# Editing a minibinder against a DUF6869 protein

A tryptophan, one of an adjacent pair in a helix, is the most distinctive residue at this site on a DUF6869 domain-containing protein from Xanthomonadales. The site also includes a third tryptophan, leucines and several acidic side chains.

Target sequence, possibly one domain of the protein: MPLEPELIAAWADAYIRESAKDRDRTKTSDDWWAVADLMLPKTLDNAENAWQVIHAVLARKPSDRVISVLAAGPLEDLIAAFGPEFIDRIEQAAKQDPAFRHLLGGVWKRSTDAVWARIERARGAVW

Starting minibinder, 71 residues: MKAEEVDELFVEIALFFMEEVGLSEENALLLARSFTKAFVKQVNSGVPKEEVLEQAYRGMKRLKESYERNQ

This is the structural model for those sequences.
Amino acid sequence: MPLEPELIAAWADAYIRESAKDRDRTKTSDDWWAVADLMLPKTLDNAENAWQVIHAVLARKPSDRVISVLAAGPLEDLIAAFGPEFIDRIEQAAKQDPAFRHLLGGVWKRSTDAVWARIERARGAVW
Amino acid sequence: MKAEEVDELFVEIALFFMEEVGLSEENALLLARSFTKAFVKQVNSGVPKEEVLEQAYRGMKRLKESYERNQ
């Protein structure tokens, strides 16, 4: 079951605070939990929460550093682990949301060839 | 870290989210799992347990404040 929207919002806020830091992440980080749990989702429920948090982060229009971390971390991990389950939604989101389309430009290939071909067609500029 | 210590931490965090924040049991358990996983990972990487615990409590408090602000 996905978390309620207010919790997703709180998670996104914590994610942005932690991801914006350019320092040793093993020390005195109040928000590290928010980043650590989005890595390498193991279940579809975890993947659904990750999807919700990714969009909540994007809606906050964060800095380029946060966008880079979001693409290379949570989104890439989601595609690698659950690409077939999310590819239709990824295509639709990229079509409807220029920020999401831009975000895909930071994702590296770690999925099957079939999923990756669809990612390449859906994305904008590679960055 | 010992399994009993992890279980006790998980329960303590879940109770915080249910009693102090007022979350549903399902949501409280989901968040407690996330915090406990992060806690264990940091302790296993060599961060002193007392420091990680203080960090976790501050993170729980910040999440509570953010949640209340977003309602």
């Amino acid at each position: 079951m996905p978390l309620e929207p207010e919790l997703i919002a709180a998670w996104a806020d914590a994610y942005i605070r932690e991801s914006a830091k350019d320092r040793d992440r093993t020390k005195t980080s109040d928000d590290w939990w928010a980043v650590a749990d989005l890595m390498l989702p193991k279940t579809l429920d975890n993947a659904e929460n990750a999807w919700q948090v990714i969009h909540a982060v994007l809606a906050r229009k964060p800095s380029d550093r946060v966008i880079s971390v979001l693409a290379a971390g949570p989104l890439e991990d989601l595609i690698a682990a659950f690409g077939p389950e999310f590819i239709d939604r990824i295509e639709q989101a990229a079509k409807q949301d220029p920020a999401f389309r831009h975000l895909l430009g930071g994702v590296w290939k770690r999925s099957t060839d079939a999923v990756w071909a669809r990612i390449e067609r859906a994305r904008g500029a590679v960055w | 870290m010992k399994a009993e210590e992890v279980d006790e931490l998980f329960v303590e965090i879940a109770l915080f989210f249910m009693e102090e924040v007022g979350l549903s049991e399902e949501n409280a358990l989901l968040l407690a799992r996330s915090f406990t996983k992060a806690f264990v990972k940091q302790v296993n990487s060599g961060v002193p347990k007392e420091e990680v615990l203080e960090q976790a409590y501050r993170g729980m408090k910040r999440l509570k404040e953010s949640y209340e602000r977003n309602q």

All structures and binding effects described here were computed, and none was tested experimentally.

The binder initially faced the target mainly through its second and third helices. Each design carried one edit to the baseline, the best design up to that point. Edited residues belong to the binder, and the partners they contact belong to the target.

## 1. Serine 66 to leucine

Changing serine 66 to leucine lowered predicted affinity. Ser66, in helix 3, had rested against Ala10 and hydrogen-bonded to Asp13. Leucine adds bulk and cannot make that bond, and the variant had no reliable bound arrangement.

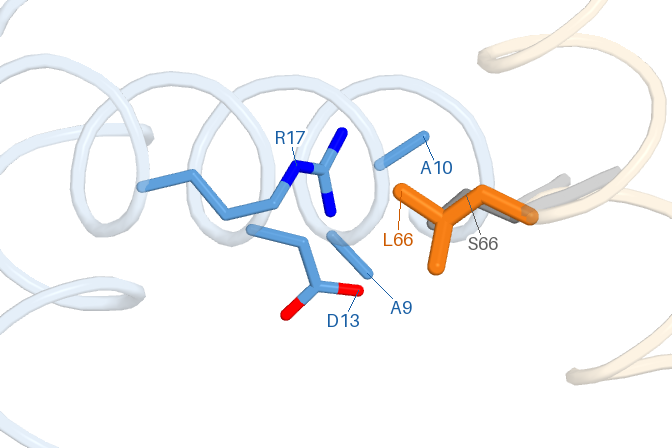
Serine 66 (gray) to leucine (orange), overlaid on the baseline pose, with target Ala10, Asp13 and Arg17 in blue. Here and below, any dashes link polar atoms that lie close in one sampled model; only those that persist from model to model count as bonds in the text.

## 2. Leucine 63 to arginine

With leucine 63 changed to arginine, the design ranked lower. This helix 3 leucine had lain against Ala10 and Trp33. The variant's placement was uncertain, but that nonpolar surface probably accommodates a long, charged side chain poorly.

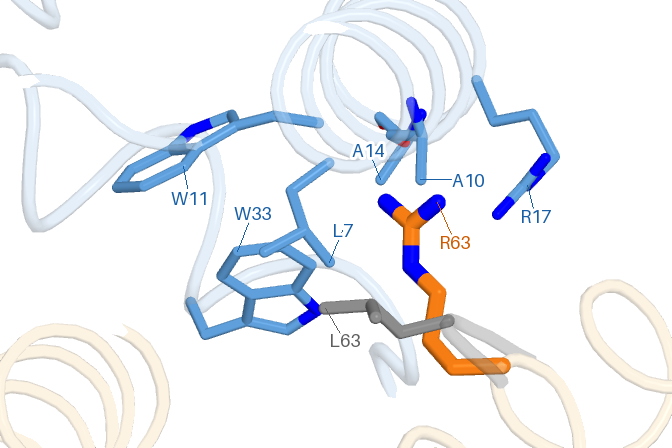
Leucine 63 to arginine, overlaid on the baseline pose near target Ala10, Trp11 and Trp33.

## 3. Phenylalanine 35 to tyrosine

The edit of phenylalanine 35 to tyrosine weakened the modelled interaction. Phe35 had met Trp33 from helix 2, whereas the variant could not be placed reliably. Tyrosine adds only a hydroxyl, which may have lacked room or a polar partner.

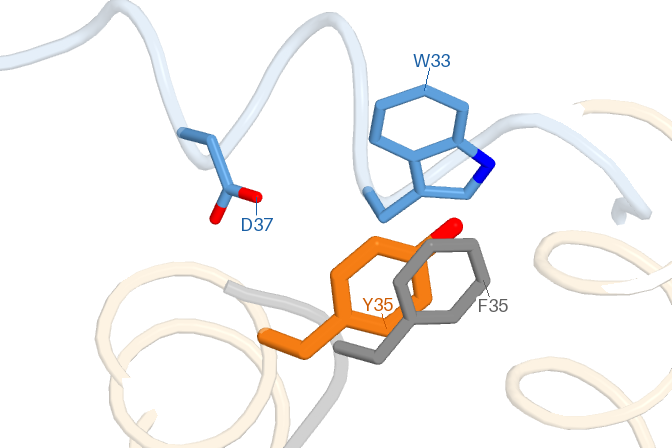
Phenylalanine 35 to tyrosine beside target Trp33 and Asp37.

## 4. Arginine 58 to lysine

Changing arginine 58 to lysine left the ranking about level. Lysine still reached Asp30 from helix 3 but lost arginine's salt bridge to it. That bridge seemed dispensable, at least with a positive charge still nearby. The baseline kept arginine.

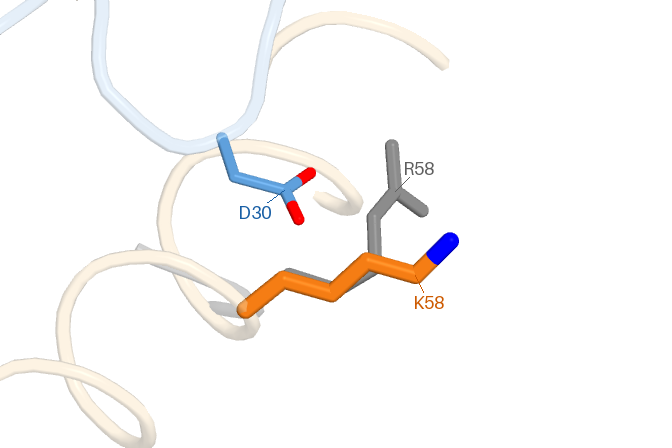
Arginine 58 to lysine beside target Asp30.

## 5. Leucine 31 to serine

After the edit of leucine 31 to serine, predicted affinity fell. Leu31, in helix 2, had covered Leu7 and Trp11. Small, polar serine would likely leave those hydrophobic side chains poorly covered, and no dependable binding geometry emerged.

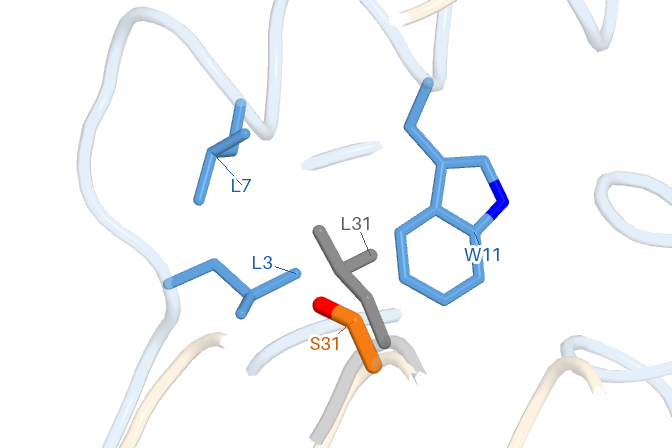
Leucine 31 to serine, overlaid on the baseline pose near target Leu3, Leu7 and Trp11.

## 6. Alanine 56 to phenylalanine

The design with alanine 56 changed to phenylalanine ranked lower. Ala56, in helix 3, had no consistent target contact, and the variant's position was uncertain, so contacts did not explain the loss. The large ring may have disturbed the binder's own fold.

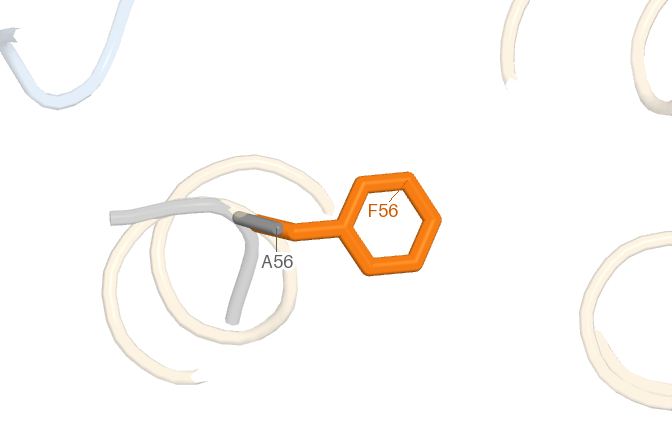
Alanine 56 to phenylalanine, with no target residue close enough to show.

## 7. Serine 34 to alanine

Changing serine 34 to alanine raised predicted affinity. This helix 2 position gave up its hydrogen bond to Asp37, but stayed against that residue and gained contact with Trp11. Elsewhere, binder Ser66 lost its bond to Asp13. Alanine's helix preference and nonpolar fit beside the tryptophan may have outweighed those losses. This design became the baseline.

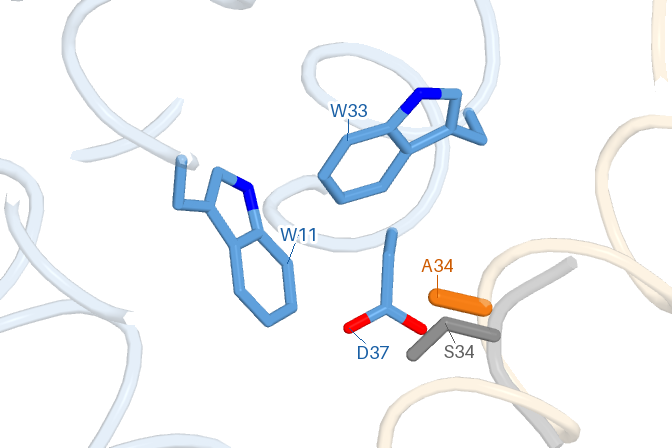
Serine 34 to alanine among target Trp11, Trp33 and Asp37.

## 8. Asparagine 27 to alanine

The edit of asparagine 27 to alanine made little difference to predicted affinity. Asn27, in helix 2, had contacted Leu3 and Leu7 and hydrogen-bonded to the Glu4 backbone, while alanine only grazed the leucines. Binder Ala34 also lost Trp11, but binder Leu30 gained it and binder Leu31 reached Trp33, possibly compensating. Asparagine was retained.

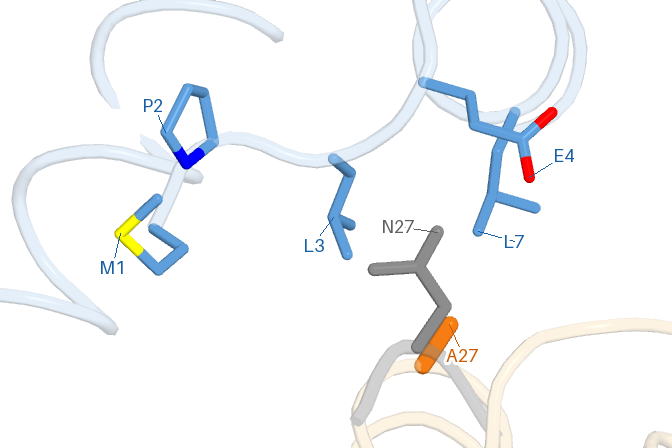
Asparagine 27 to alanine near target Leu3, Glu4 and Leu7.

## 9. Phenylalanine 35 to tyrosine

On the Ala34 baseline, phenylalanine 35 to tyrosine ranked far lower. Phe35 had again leaned on Trp33, and the variant again lacked a trustworthy placement. Losses in both backgrounds suggested that this spot tolerates the added hydroxyl poorly.

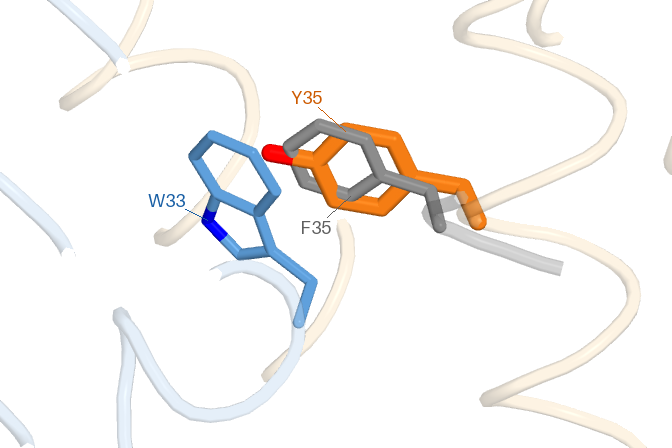
Phenylalanine 35 to tyrosine beside target Trp33.

## 10. Asparagine 27 to serine

With asparagine 27 changed to serine, the modelled interaction got weaker. Serine lost the Glu4 backbone bond and only brushed Leu3 and Leu7, and binder Tyr67 no longer nestled against Glu4. Alanine had shed the same position 27 contacts without penalty, so serine's lower helix preference or the absence of compensating contacts may have mattered.

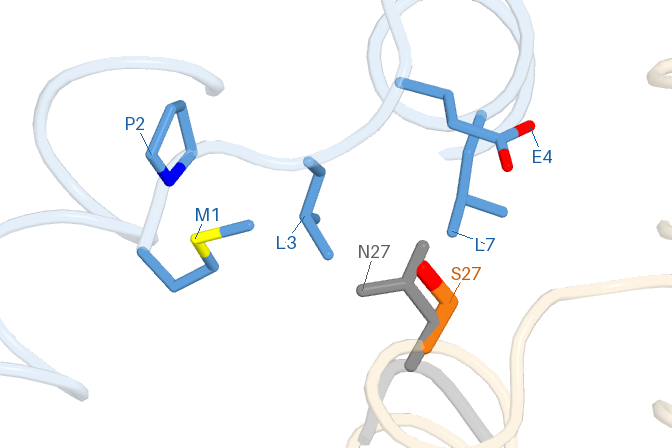
Asparagine 27 to serine near target Leu3, Glu4 and Leu7.

## 11. Alanine 38 to glutamate

Changing alanine 38 to glutamate reduced predicted affinity. Ala38, in helix 2, had fitted against Trp32 and Trp33. The variant's binding geometry was unresolved, but glutamate probably crowded the rings and brought a negative charge to an already acidic region.

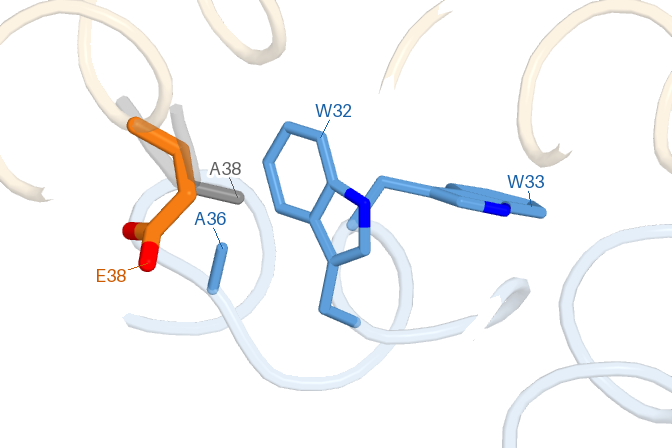
Alanine 38 to glutamate beside target Trp32, Trp33 and Ala36.

## 12. Glutamine 71 to lysine

The design with glutamine 71 changed to lysine ranked about the same. At the binder's C-terminus, glutamine had skimmed Glu4 and Glu6, and lysine skimmed only Glu6, apparently too loosely to benefit from its charge. Binder Glu51 also lost contact with Thr28. The edit was not kept.

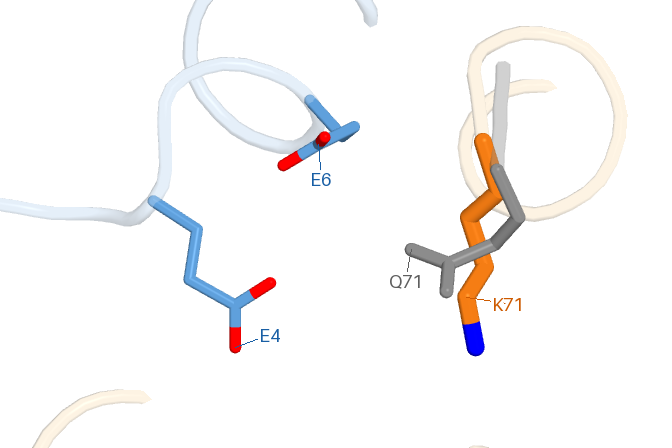
Glutamine 71 to lysine near target Glu4 and Glu6.

## 13. Leucine 31 to lysine

Predicted affinity fell sharply when the edit was leucine 31 to lysine. No reliable arrangement replaced leucine's contacts with Leu7 and Trp11. Both a short polar side chain and a long charged one had now lost ground here, suggesting a need for hydrophobic bulk.

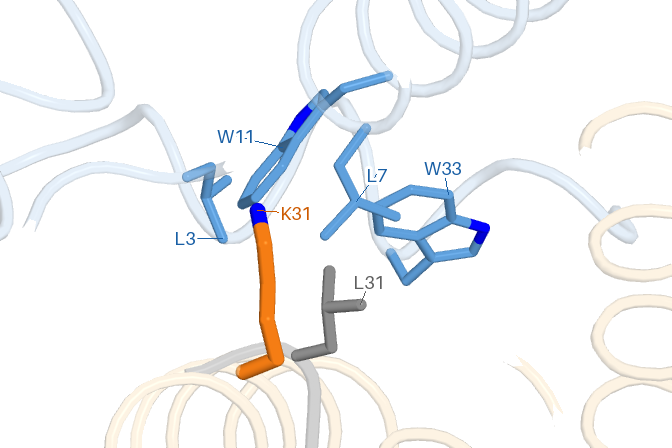
Leucine 31 to lysine, overlaid on the baseline pose near target Leu7, Trp11 and Trp33.

## 14. Leucine 30 to valine

Changing leucine 30 to valine made the modelled interaction much stronger. Leucine had contacted Leu3 from helix 2, and valine kept that contact while adding Trp11, although binder Glu51 lost Thr28. The shorter, branched side chain may have let the helix settle more closely against the target. This design became the baseline.

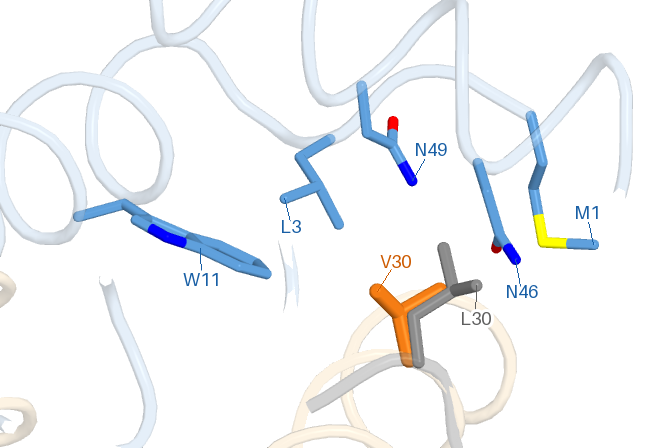
Leucine 30 to valine near target Met1, Leu3 and Trp11.

## 15. Arginine 62 to leucine

With arginine 62 changed to leucine, predicted affinity rose. Arg62, in helix 3, had formed salt bridges with Asp30 and Asp31, but also pressed against the positively charged Arg17. Leucine simply rested against Asp30. Relief of that repulsion plausibly outweighed the lost bridges, and the edit joined the baseline.

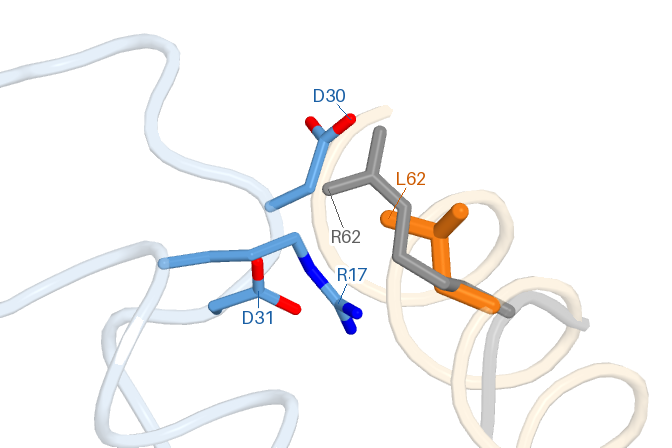
Arginine 62 to leucine among target Arg17, Asp30 and Asp31.

## 16. Asparagine 27 to histidine

The edit of asparagine 27 to histidine ranked far lower. Histidine kept the contacts with Leu3 and Leu7, but its backbone hydrogen bond went to Pro2 instead of Glu4. Because alanine had managed without the Glu4 bond, the ring's bulk may have been responsible, though the contacts did not account for so large a drop.

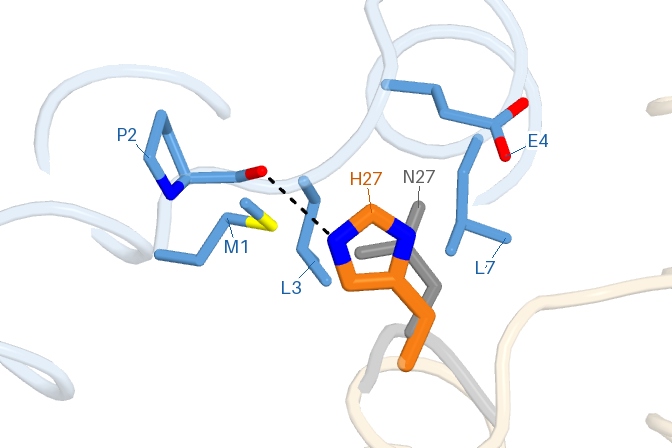
Asparagine 27 to histidine near target Pro2, Leu3, Glu4 and Leu7.

## 17. Valine 30 to methionine

After the edit of valine 30 to methionine, the modelled interaction got much weaker. Methionine kept Leu3 but traded Trp11 for Met1, and binder Leu31 lost Trp33. Like leucine before it, the longer side chain may have held helix 2 away from the tryptophans. Valine was retained.

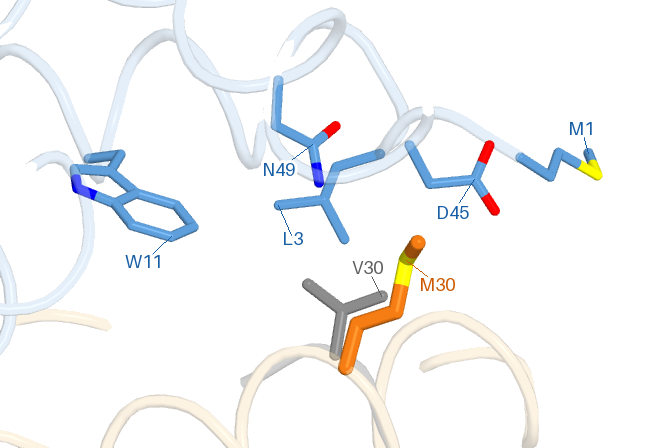
Valine 30 to methionine near target Met1, Leu3 and Trp11.

## The final design

The best design combined serine 34 to alanine, leucine 30 to valine and arginine 62 to leucine. It ranked far higher than the start, and its interface was predicted with confidence.

Final sequence: MKAEEVDELFVEIALFFMEEVGLSEENALVLARAFTKAFVKQVNSGVPKEEVLEQAYRGMKLLKESYERNQ

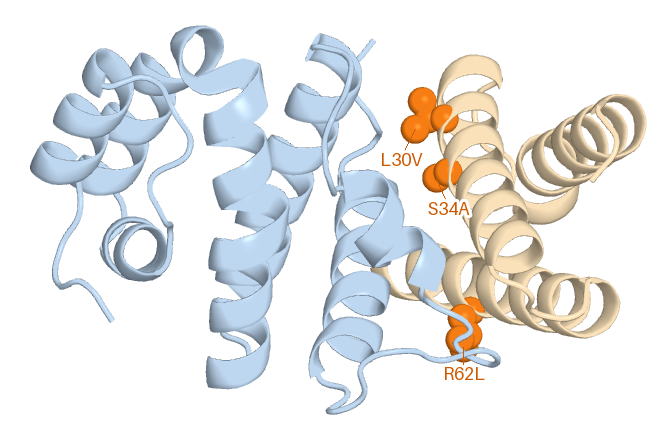
The final complex, with the target pale blue, the binder pale orange and the changed side chains as orange spheres.

## What the target wants from a binder

The predictions favored a close, nonpolar fit over the target's Leu3, Leu7, Ala10, Trp11 and Trp33. On the binder, that meant compact valine at 30, leucine at 31 and 63, alanine at 34 and 38, and phenylalanine at 35. Polar or charged replacements at 31, 35, 38 and 63 all ranked lower, and the longer leucine and methionine fell well short of valine at 30.

Around this core, the models preferred serine to leucine at binder position 66, whose bond to target Asp13 was present again in the final complex. Position 27 accepted asparagine or alanine, but serine and especially histidine were disfavored, as was a bulky ring at 56.

Charge pairing was a weaker guide. Binder Lys37 and Arg58 retained salt bridges to target Asp37 and Asp30, yet lysine at 58 or 71 changed little. At binder position 62, the predictions favored neutral leucine, giving up salt bridges to avoid a positive charge beside the target's Arg17.